# Reshaping an antibody Fv against a bacterial SAP domain-containing protein

The antibody covers a patch of helices and loops on its target, a bacterial SAP domain-containing protein. This surface mixes hydrophobic side chains, lysines and exposed backbone.

Target sequence: MLESRPEFKDIKSFEEFNKYYWYREELSKVCKSLGLEYRGTKKELNYIIEEYFKGNKIKKIFKE

Starting Fv: VH: QVQLVQSGAEVKKPGSSVKVSCKASGGIFDIQGIGWVRQAPGQGLEWMGVIYLDIGFADYPQRFQGRVTITADESTATAYMELRSLRSDDTAVYYCARVREDENGDYTLDYWGQGTLVTVSS VL: DIQMTQSPSSLSASVGDRVTITCRASDMISNDLNWYQHKPGEAPKLLIYSASRLHTGVPSRFSGSGSGTDFTLTINNLQPEDFATYYCQQYYGRFFSFGGGTKVEIK

Computed backbone of the complex, before any changes:
């Protein structure tokens, strides 16, 4: 399963995304590239990505 | 200084496809994304989608799902928008634009290509 | 999806006038709103971002205000080069969207 995971760019829904294991660093990269909050726990980053697929952007409030 | 240069005007038949190119003269590194916007005659601006270059992720509103493909080739600093199954109401000027995130996390379309007229007629 | 409604759709004004264009979002968008100027034969040009921030090189006679759902672009001391169509655009949602445009014409 993990070795056959598609790249994020090929994922079309959160349902599909959620079938696979993602490392926190990978989640953080996706969130950063989409202009979202990218700091946080793996659980927080998964929630941010889920919200993105629903149409909601959870943006970084403060810049680094 | 970033400049976006688009491919030339095209005349297409209904049912065919068009692929418009958008070359970044300063390279596409440091570009968050390349977005595509069209304007049909007498109409306003319409968002078609974006490719986020860092992860190669293209994202389209539902109106264009299944008909549009946005890609990028980092080696040539070029983004592409392909629109399939063309109809006469797809006649429009197609623009590419840089999607830029500023220091506050706000997005702008701050550099635009010159536009590409695509005419769809029988 | 977030719909943007501009008003008026067109207006006539003279050089030197103060004009006001409004934009209303179908949902709360905070201050995630940009304004663009579009002239025939040219690409659109960014004027205002984050509802009220002036883009580099844009004359100070342009200003933006508002937050939430109601936004305003104001042009003071209208100049001949300002006759154009103006668009608002939100970036709060996953998919961007534009208002229908406001054409500013010479009276």
């Amino acid at each position: 399963m993990l070795e056959s995971r598609p790249e994020f760019k090929d994922i079309k829904s959160f349902e599909e995304f959620n079938k696979y294991y993602w490392y926190r660093e990978e989640l953080s990269k996706v969130c950063k590239s989409l202009g979202l909050e990218y700091r946080g726990t793996k659980k927080e980053l998964n929630y941010i990505i889920e919200e993105y697929f629903k149409g909601n952007k959870i943006k970084k409030i403060f810049k680094e | 200084q970033v400049q976006l240069v688009q491919s030339g005007a095209e005349v297409k038949k209904p049912g065919s496809s068009v692929k418009v190119s958008c070359k970044a003269s300063g390279g596409i590194f440091d570009i968050q994304g390349i977005g595509w916007v069209r304007q049909a005659p007498g109409q306003g601006l319409e968002w078609m989608g974006v490719i986020y270059l860092d992860i190669g992720f293209a994202d389209y509103p539902q109106r264009f799902q299944g008909r549009v493909t946005i890609t990028a080739d980092e080696s040539t600093a070029t983004a592409y928008m392909e629109l399939r199954s063309l109809r006469s109401d797809d006649t429009a000027v197609y623009y590419c634009a840089r999607v830029r995130e500023d220091e506050n996390g706000d997005y702008t379309l701050d550099y635009w290509g010159q536009g590409t007229l695509v005419t769809v007629s029988s | 999806d977030i719909q943007m409604t501009q008003s008026p759709s067109s207006l006539s004004a003279s050089v030197g006038d103060r004009v006001t264009i409004t934009c209303r979002a179908s949902d709360m968008i905070s201050n995630d709103l940009n304004w663009y100027q579009h002239k025939p034969g040219e690409a659109p040009k960014l004027l205002i971002y984050s509802a009220s921030r002036l883009h580099t090189g844009v004359p100070s006679r342009f200003s933006g205000s508002g937050s939430g759902t109601d936004f305003t672009l104001t042009i003071n001391n209208l100049q001949p080069e300002d006759f154009a169509t103006y668009y608002c655009q939100q970036y709060y949602g996953r998919f961007f969207s534009f208002g229908g445009g406001t054409k500013v014409e010479i009276k």

Numbering runs sequentially along each chain. All structures and binding effects here are computed, not measured. Each mutant is built on and compared with the template, the best design so far.

## Heavy-chain Asp54Leu

In CDR-H2, Asp54 hydrogen-bonds to target Ser33. The prediction flags Asp54Leu as a possible affinity loss. The mutant cannot be placed reliably, perhaps because leucine has no polar group to offer the serine.

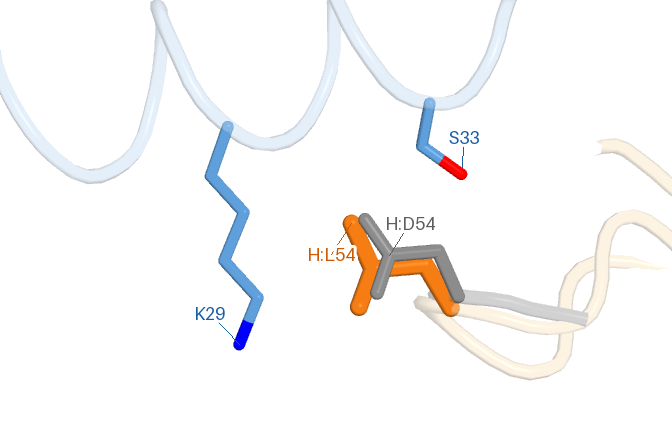
Heavy-chain Asp54Leu near target Lys29 and Ser33, with the old side chain gray, the new one orange and target residues blue. In every panel, a dashed line is a polar contact in that particular model; the text goes by what most predictions agree on, which may be fewer bonds.

## Heavy-chain Gln32Phe and Val99Ile

Gln32 in CDR-H1 hydrogen-bonds to the backbone of target Ser33, while Val99 in CDR-H3 makes no steady contact. Against the target, this form is predicted to outperform the template, and it takes over that role.

Phe32 lies against target Ser33, Leu34 and Gly35, and Ile99 still makes no lasting contact. Target Leu34 loses its contact with heavy-chain Ile55 and its backbone hydrogen bond with heavy-chain Tyr107. The ring's broad coverage may outweigh these losses, though neither replacement is tested alone.

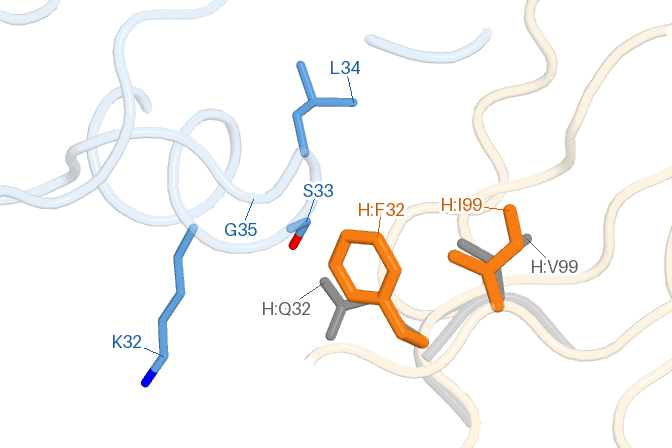
Heavy-chain Gln32Phe and Val99Ile, with target Lys32, Ser33, Leu34 and Gly35.

## Heavy-chain Phe32Ile and Tyr107Lys

Phe32 covers target Ser33 through Gly35, and Tyr107 in CDR-H3 hydrogen-bonds to the Gly35 backbone. The variant is expected to bind worse. Lys107 keeps that bond and heavy-chain Ile55 regains target Leu34, but Ile32 reaches only Leu34. Reduced coverage is a plausible cause.

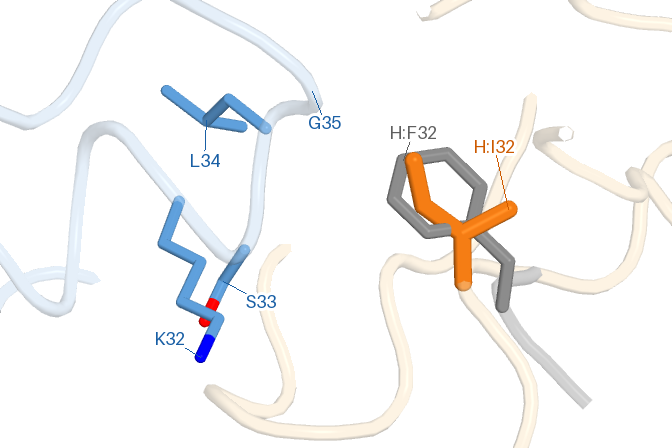
Heavy-chain Phe32Ile beside target Ser33, Leu34 and Gly35.

## Light-chain Arg94Leu

Arg94 in CDR-L3 rests against target Tyr52, Phe53 and Gly55, and hydrogen-bonds to the backbone of the latter two. Arg94Leu draws a flag for a large predicted affinity loss. No dependable binding mode emerges, possibly because leucine lacks arginine's reach and side-chain hydrogen-bond donors.

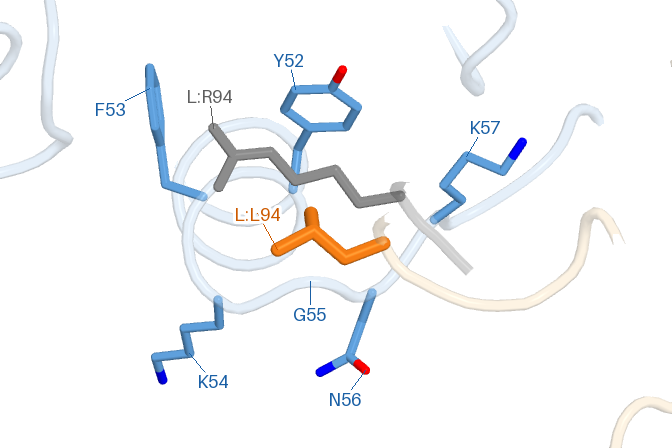
Light-chain Arg94Leu laid onto the template's pose, near target Tyr52, Phe53 and Gly55.

## Heavy-chain Phe57Lys

Phe57 in CDR-H2 nestles against target Phe8, Lys9 and Leu34. The lysine form performs far worse than the template in the prediction, and its position is uncertain. A positive charge probably suits neither the hydrophobic patch nor the target lysine beside it.

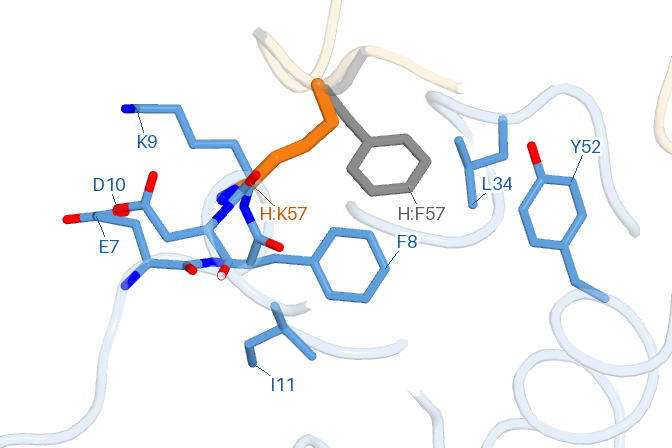
Heavy-chain Phe57Lys laid onto the template's pose, near target Phe8, Lys9 and Leu34.

## Heavy-chain Phe32Ile and light-chain Gly93Thr

Phe32 spans target Ser33 through Gly35, while Gly93 in CDR-L3 only grazes target Gly55 and Lys57. This variant is predicted to bind far worse and has no reliable placement. The earlier Ile32 mutant stayed in place, so suspicion falls on Thr93, which may crowd the target loop.

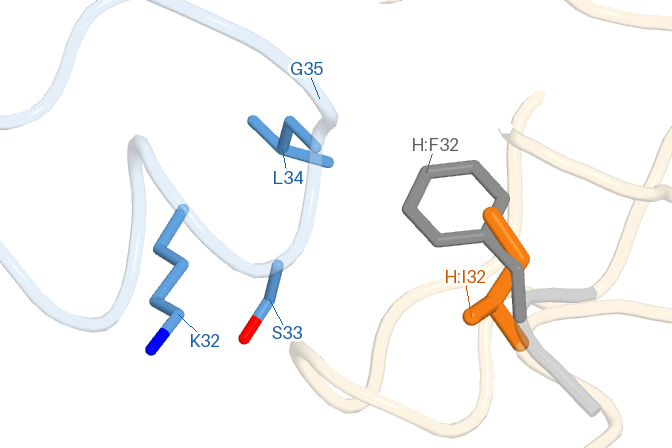
Heavy-chain Phe32Ile laid onto the template's pose, near target Ser33, Leu34 and Gly35.

## Heavy-chain Phe57Met and light-chain Gly93Asn

Phe57 contacts target Phe8, Lys9 and Leu34, and Gly93 brushes target Gly55 and Lys57. The computed flag is a large affinity loss, with the complex left ill-defined. Flexible methionine may be a poor substitute for a flat ring, or asparagine may not fit where glycine does.

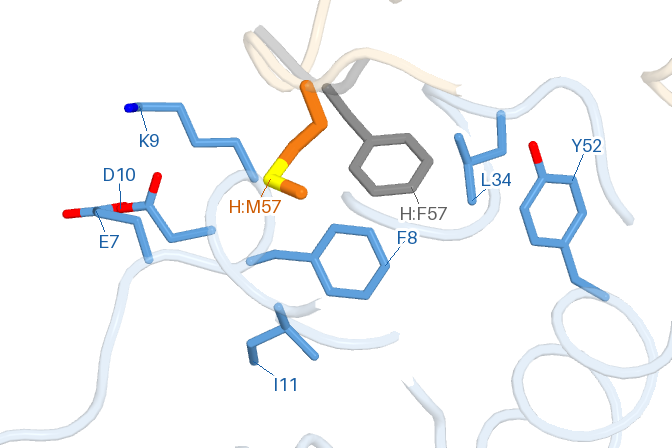
Heavy-chain Phe57Met laid onto the template's pose, near target Phe8, Lys9 and Leu34.

## Heavy-chain Tyr52Leu

Heavy-chain Tyr52, in CDR-H2, leans on target Leu34. The leucine form is modelled as performing worse than the template. It still touches Leu34, while target Lys29 gains a salt bridge to heavy-chain Asp54 and loses contact with heavy-chain Ile55. These changes do not clearly explain the decline.

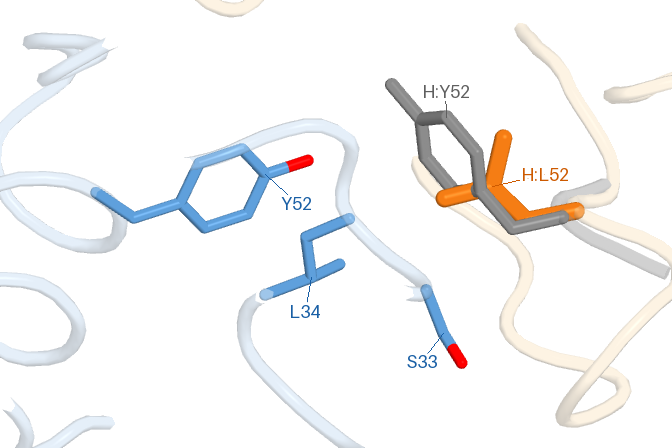
Heavy-chain Tyr52Leu with target Ser33, Leu34 and Tyr52.

## Light-chain Arg94Ile

Arg94 combines packing and backbone hydrogen bonds along target Tyr52, Phe53 and Gly55. The Arg94Ile variant is expected to bind far worse, and no trustworthy pose results. As with leucine, hydrophobic bulk apparently cannot replace a long, polar side chain.

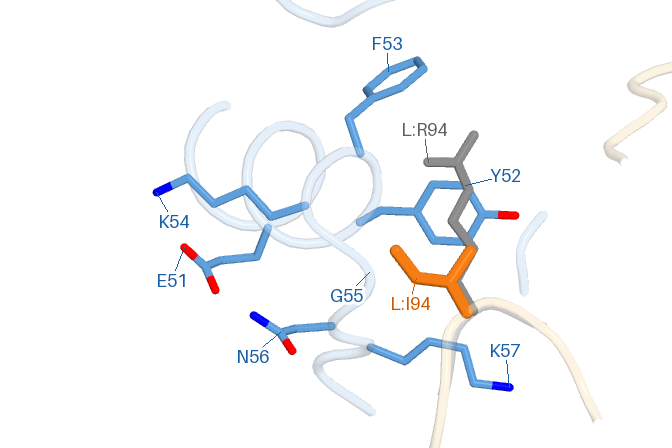
Light-chain Arg94Ile laid onto the template's pose, near target Tyr52, Phe53 and Gly55.

## Heavy-chain Phe32Gln and light-chain Arg94Tyr

This mutant restores glutamine where Phe32 covers target Ser33 through Gly35, and replaces the arginine that holds target Tyr52, Phe53 and Gly55. The prediction flags a large affinity loss and leaves the placement unresolved. The starting design accommodates Gln32, making Tyr94 the likelier cause.

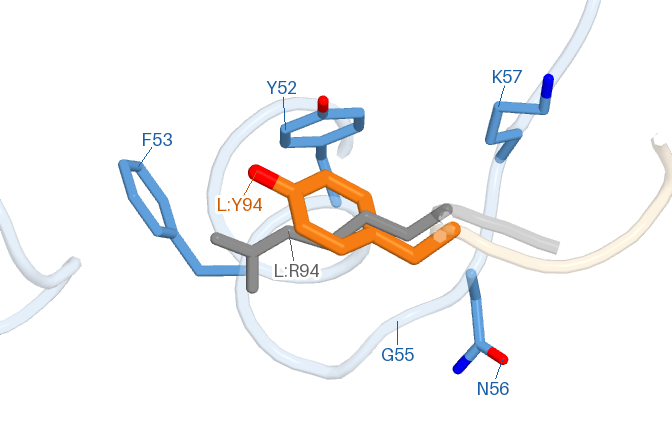
Light-chain Arg94Tyr laid onto the template's pose, near target Tyr52, Phe53 and Gly55.

## Heavy-chain Tyr107Phe and light-chain Gly93Ile

Tyr107 hydrogen-bonds to the backbone of target Gly35, and Gly93 skims target Gly55 and Lys57. This form is predicted to fall far below the template, with no settled pose. Phenylalanine lacks the hydrogen-bonding hydroxyl, and isoleucine adds bulk in place of glycine. Either could be responsible.

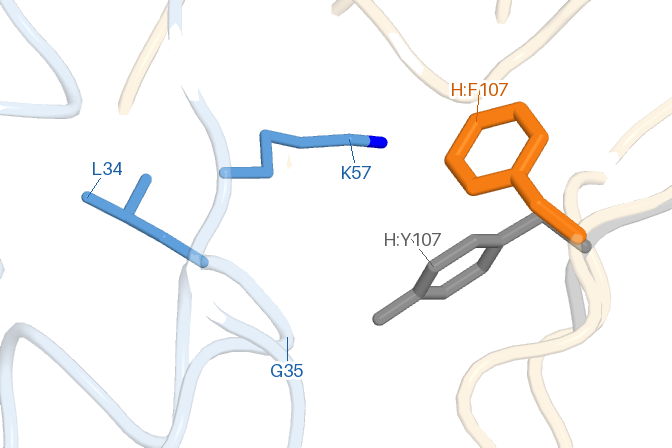
Heavy-chain Tyr107Phe laid onto the template's pose, near target Leu34, Gly35 and Lys57.

## Heavy-chain Phe32Tyr and Gly56Asn

Phe32 lies across target Ser33 through Gly35, while Gly56 in CDR-H2 just reaches target Lys9. The variant is computed to bind worse.

Tyr32 hydrogen-bonds to the Ser33 and Gly35 backbone but gives up Leu34, which heavy-chain Ile55 picks up. Asn56 rests against Lys9. The new bonds may not repay the cost of stripping water from polar groups, or the loop may prefer glycine.

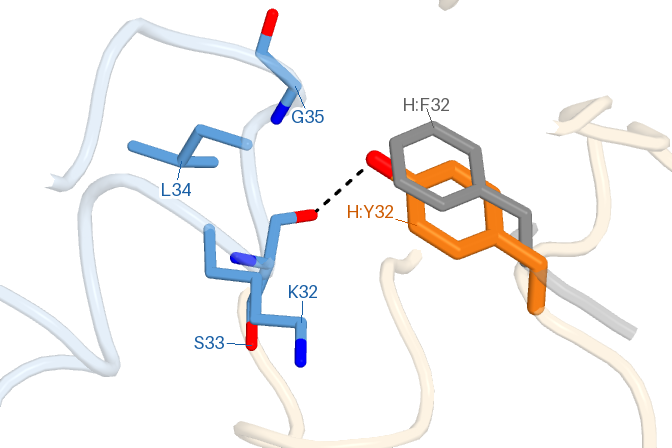
Heavy-chain Phe32Tyr beside target Ser33, Leu34 and Gly35.

## Heavy-chain Phe57Leu and Tyr107Lys

Phe57 sits against target Phe8, Lys9 and Leu34, and Tyr107 bonds to the target Gly35 backbone. The pair is flagged for a large predicted affinity loss, and its pose is unreliable. Lys107 kept its backbone bond in an earlier mutant, which points toward the missing ring at position 57.

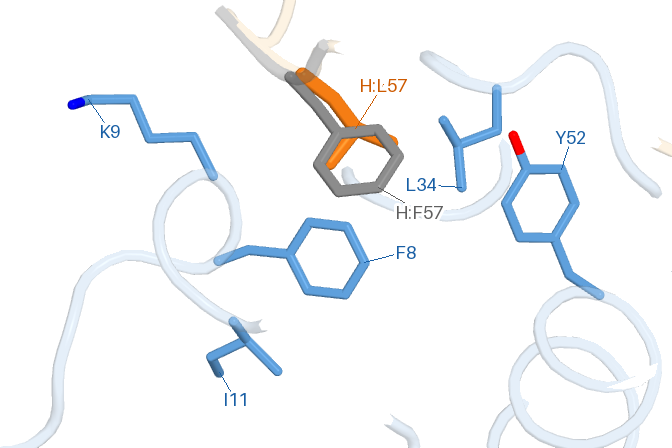
Heavy-chain Phe57Leu laid onto the template's pose, near target Phe8, Lys9 and Leu34.

## Heavy-chain Phe29Ser and Asp106Asn

Phe29 in CDR-H1 has no steady target contact, while Asp106 in CDR-H3 forms a salt bridge with target Lys59. This form is predicted to perform better and becomes the template.

Neither new residue holds a steady contact, so the interface does not explain the gain. The lost bridge may have been dispensable because light-chain Asp32 also pairs with Lys59.

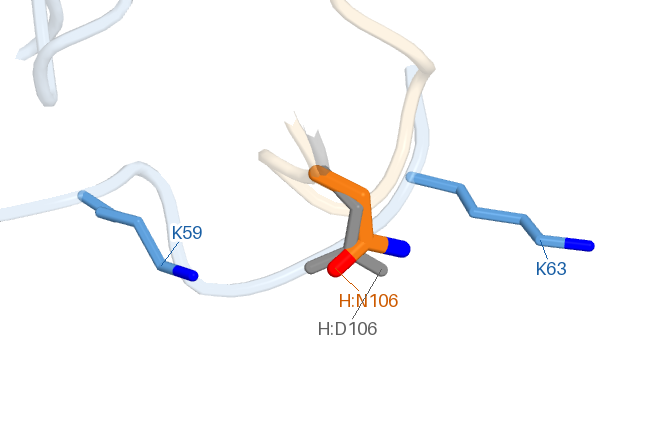
Heavy-chain Asp106Asn near target Lys59 and Lys63.

## Heavy-chain Asp54Glu

Asp54 touches and hydrogen-bonds to target Ser33. The Asp54Glu variant is expected to bind better and is carried forward.

Glu54 keeps the hydrogen bond and also lies against target Lys29, although light-chain Arg94 loses its packing with target Phe53. Unlike leucine, glutamate adds reach while staying acidic, which probably suits this serine and lysine surface.

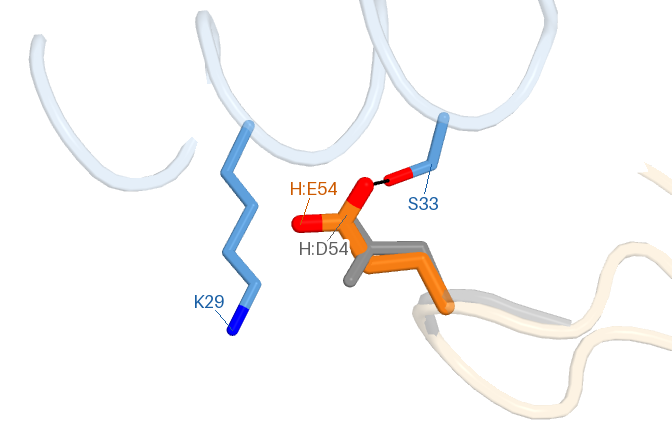
Heavy-chain Asp54Glu with target Lys29 and Ser33.

## Light-chain Arg94Phe

Arg94 now rests on target Tyr52 and Gly55, still bonding to the Phe53 and Gly55 backbone. Arg94Phe raises a flag for a large predicted affinity loss, without a credible pose. Even next to aromatic target residues, a ring seems unable to replace arginine's polar tip.

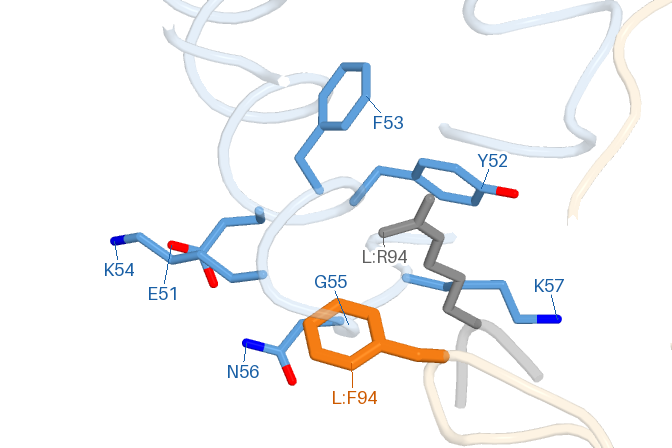
Light-chain Arg94Phe laid onto the template's pose, near target Tyr52, Phe53 and Gly55.

## Heavy-chain Glu101Tyr

Glu101 in CDR-H3 forms a salt bridge with target Lys60. The tyrosine form is modelled as performing better, making it the new template.

Tyr101 covers target Gly35 and hydrogen-bonds to its backbone. Heavy-chain Ile55 gains target Val30, heavy-chain Tyr107 gains target Lys57, and light-chain Arg94 regains target Phe53. Glycine leaves room for a ring to approach the backbone, and this closer fit probably outweighs the salt bridge.

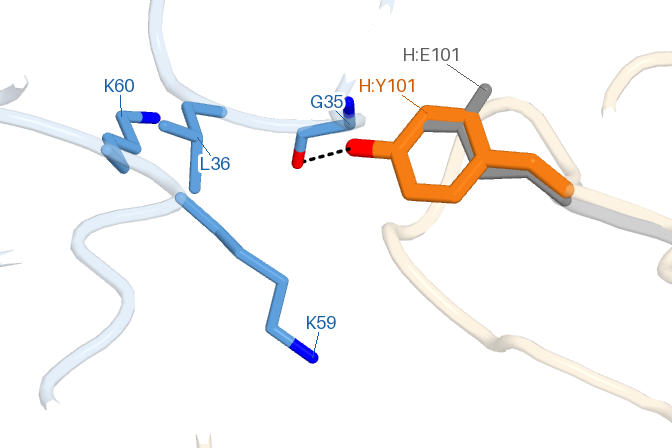
Heavy-chain Glu101Tyr with target Gly35, Leu36, Lys59 and Lys60.

## Heavy-chain Asp59Arg and light-chain Asp32Ser

Asp59 in CDR-H2 touches and hydrogen-bonds to target Tyr52, while Asp32 in CDR-L1 pairs with target Lys59. The variant is predicted to bind far worse and cannot be positioned with confidence. Removing both acids and adding a positive charge probably sits badly with this lysine-rich target, though the effects cannot be separated.

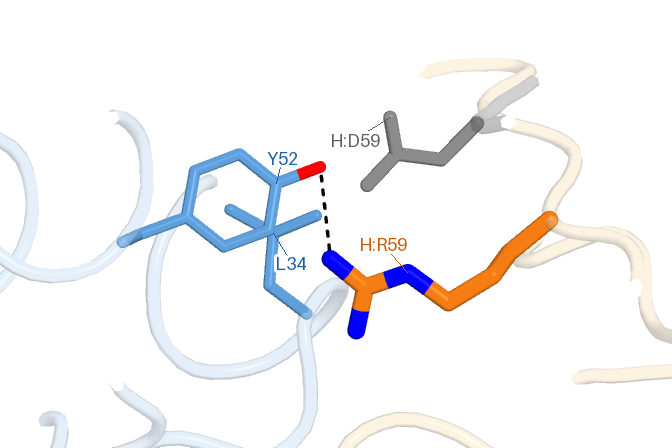
Heavy-chain Asp59Arg near target Leu34 and Tyr52.

## The resulting design

The best design carries heavy-chain Phe29Ser, Gln32Phe, Asp54Glu, Val99Ile, Glu101Tyr and Asp106Asn, with the light chain unchanged. It is predicted to bind far better than the start, through a confidently modelled interface.

Final Fv: VH: QVQLVQSGAEVKKPGSSVKVSCKASGGISDIFGIGWVRQAPGQGLEWMGVIYLEIGFADYPQRFQGRVTITADESTATAYMELRSLRSDDTAVYYCARIRYDENGNYTLDYWGQGTLVTVSS VL: DIQMTQSPSSLSASVGDRVTITCRASDMISNDLNWYQHKPGEAPKLLIYSASRLHTGVPSRFSGSGSGTDFTLTINNLQPEDFATYYCQQYYGRFFSFGGGTKVEIK

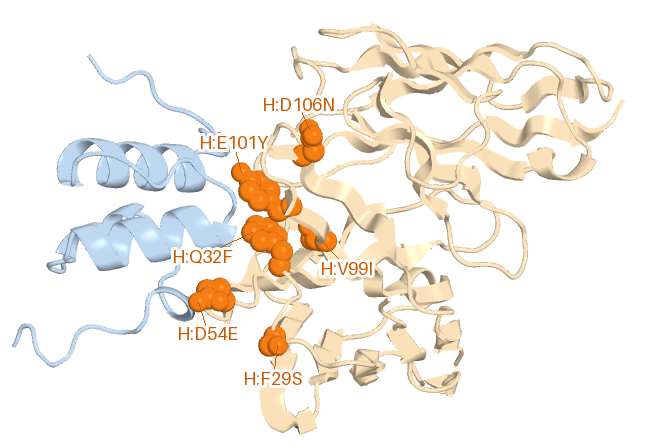
The final complex, with the target pale blue, the binder pale orange and the changed side chains as orange spheres.

## What this target wants from a binder

The predictions favor aromatic coverage around target Leu34 and Gly35. Heavy-chain Phe57 covers the Phe8 and Leu34 patch, heavy-chain Tyr52 and Phe32 also meet Leu34, and heavy-chain Tyr101 and Tyr107 hydrogen-bond to the adjoining backbone. Nearby, heavy-chain Ile55 adds hydrophobic packing, and glutamate is preferred at heavy-chain position 54, against target Lys29 and Ser33.

On the light chain, the predictions favor keeping Arg94 against target Tyr52, Phe53 and Gly55. Light-chain Tyr91 and Gly93 make backbone hydrogen bonds to target Lys57. Glycine looks safest at position 93, although it is only ever replaced alongside another residue.

The predictions argue against hydrophobic or aromatic substitutes for light-chain Arg94, non-aromatic residues at heavy-chain positions 52 and 57, and leucine at heavy-chain position 54. Salt bridges need individual judgment: those of heavy-chain Glu101 and Asp106 appear expendable, whereas light-chain Asp32 is best kept, together with heavy-chain Asp59 and its hydrogen bond to target Tyr52.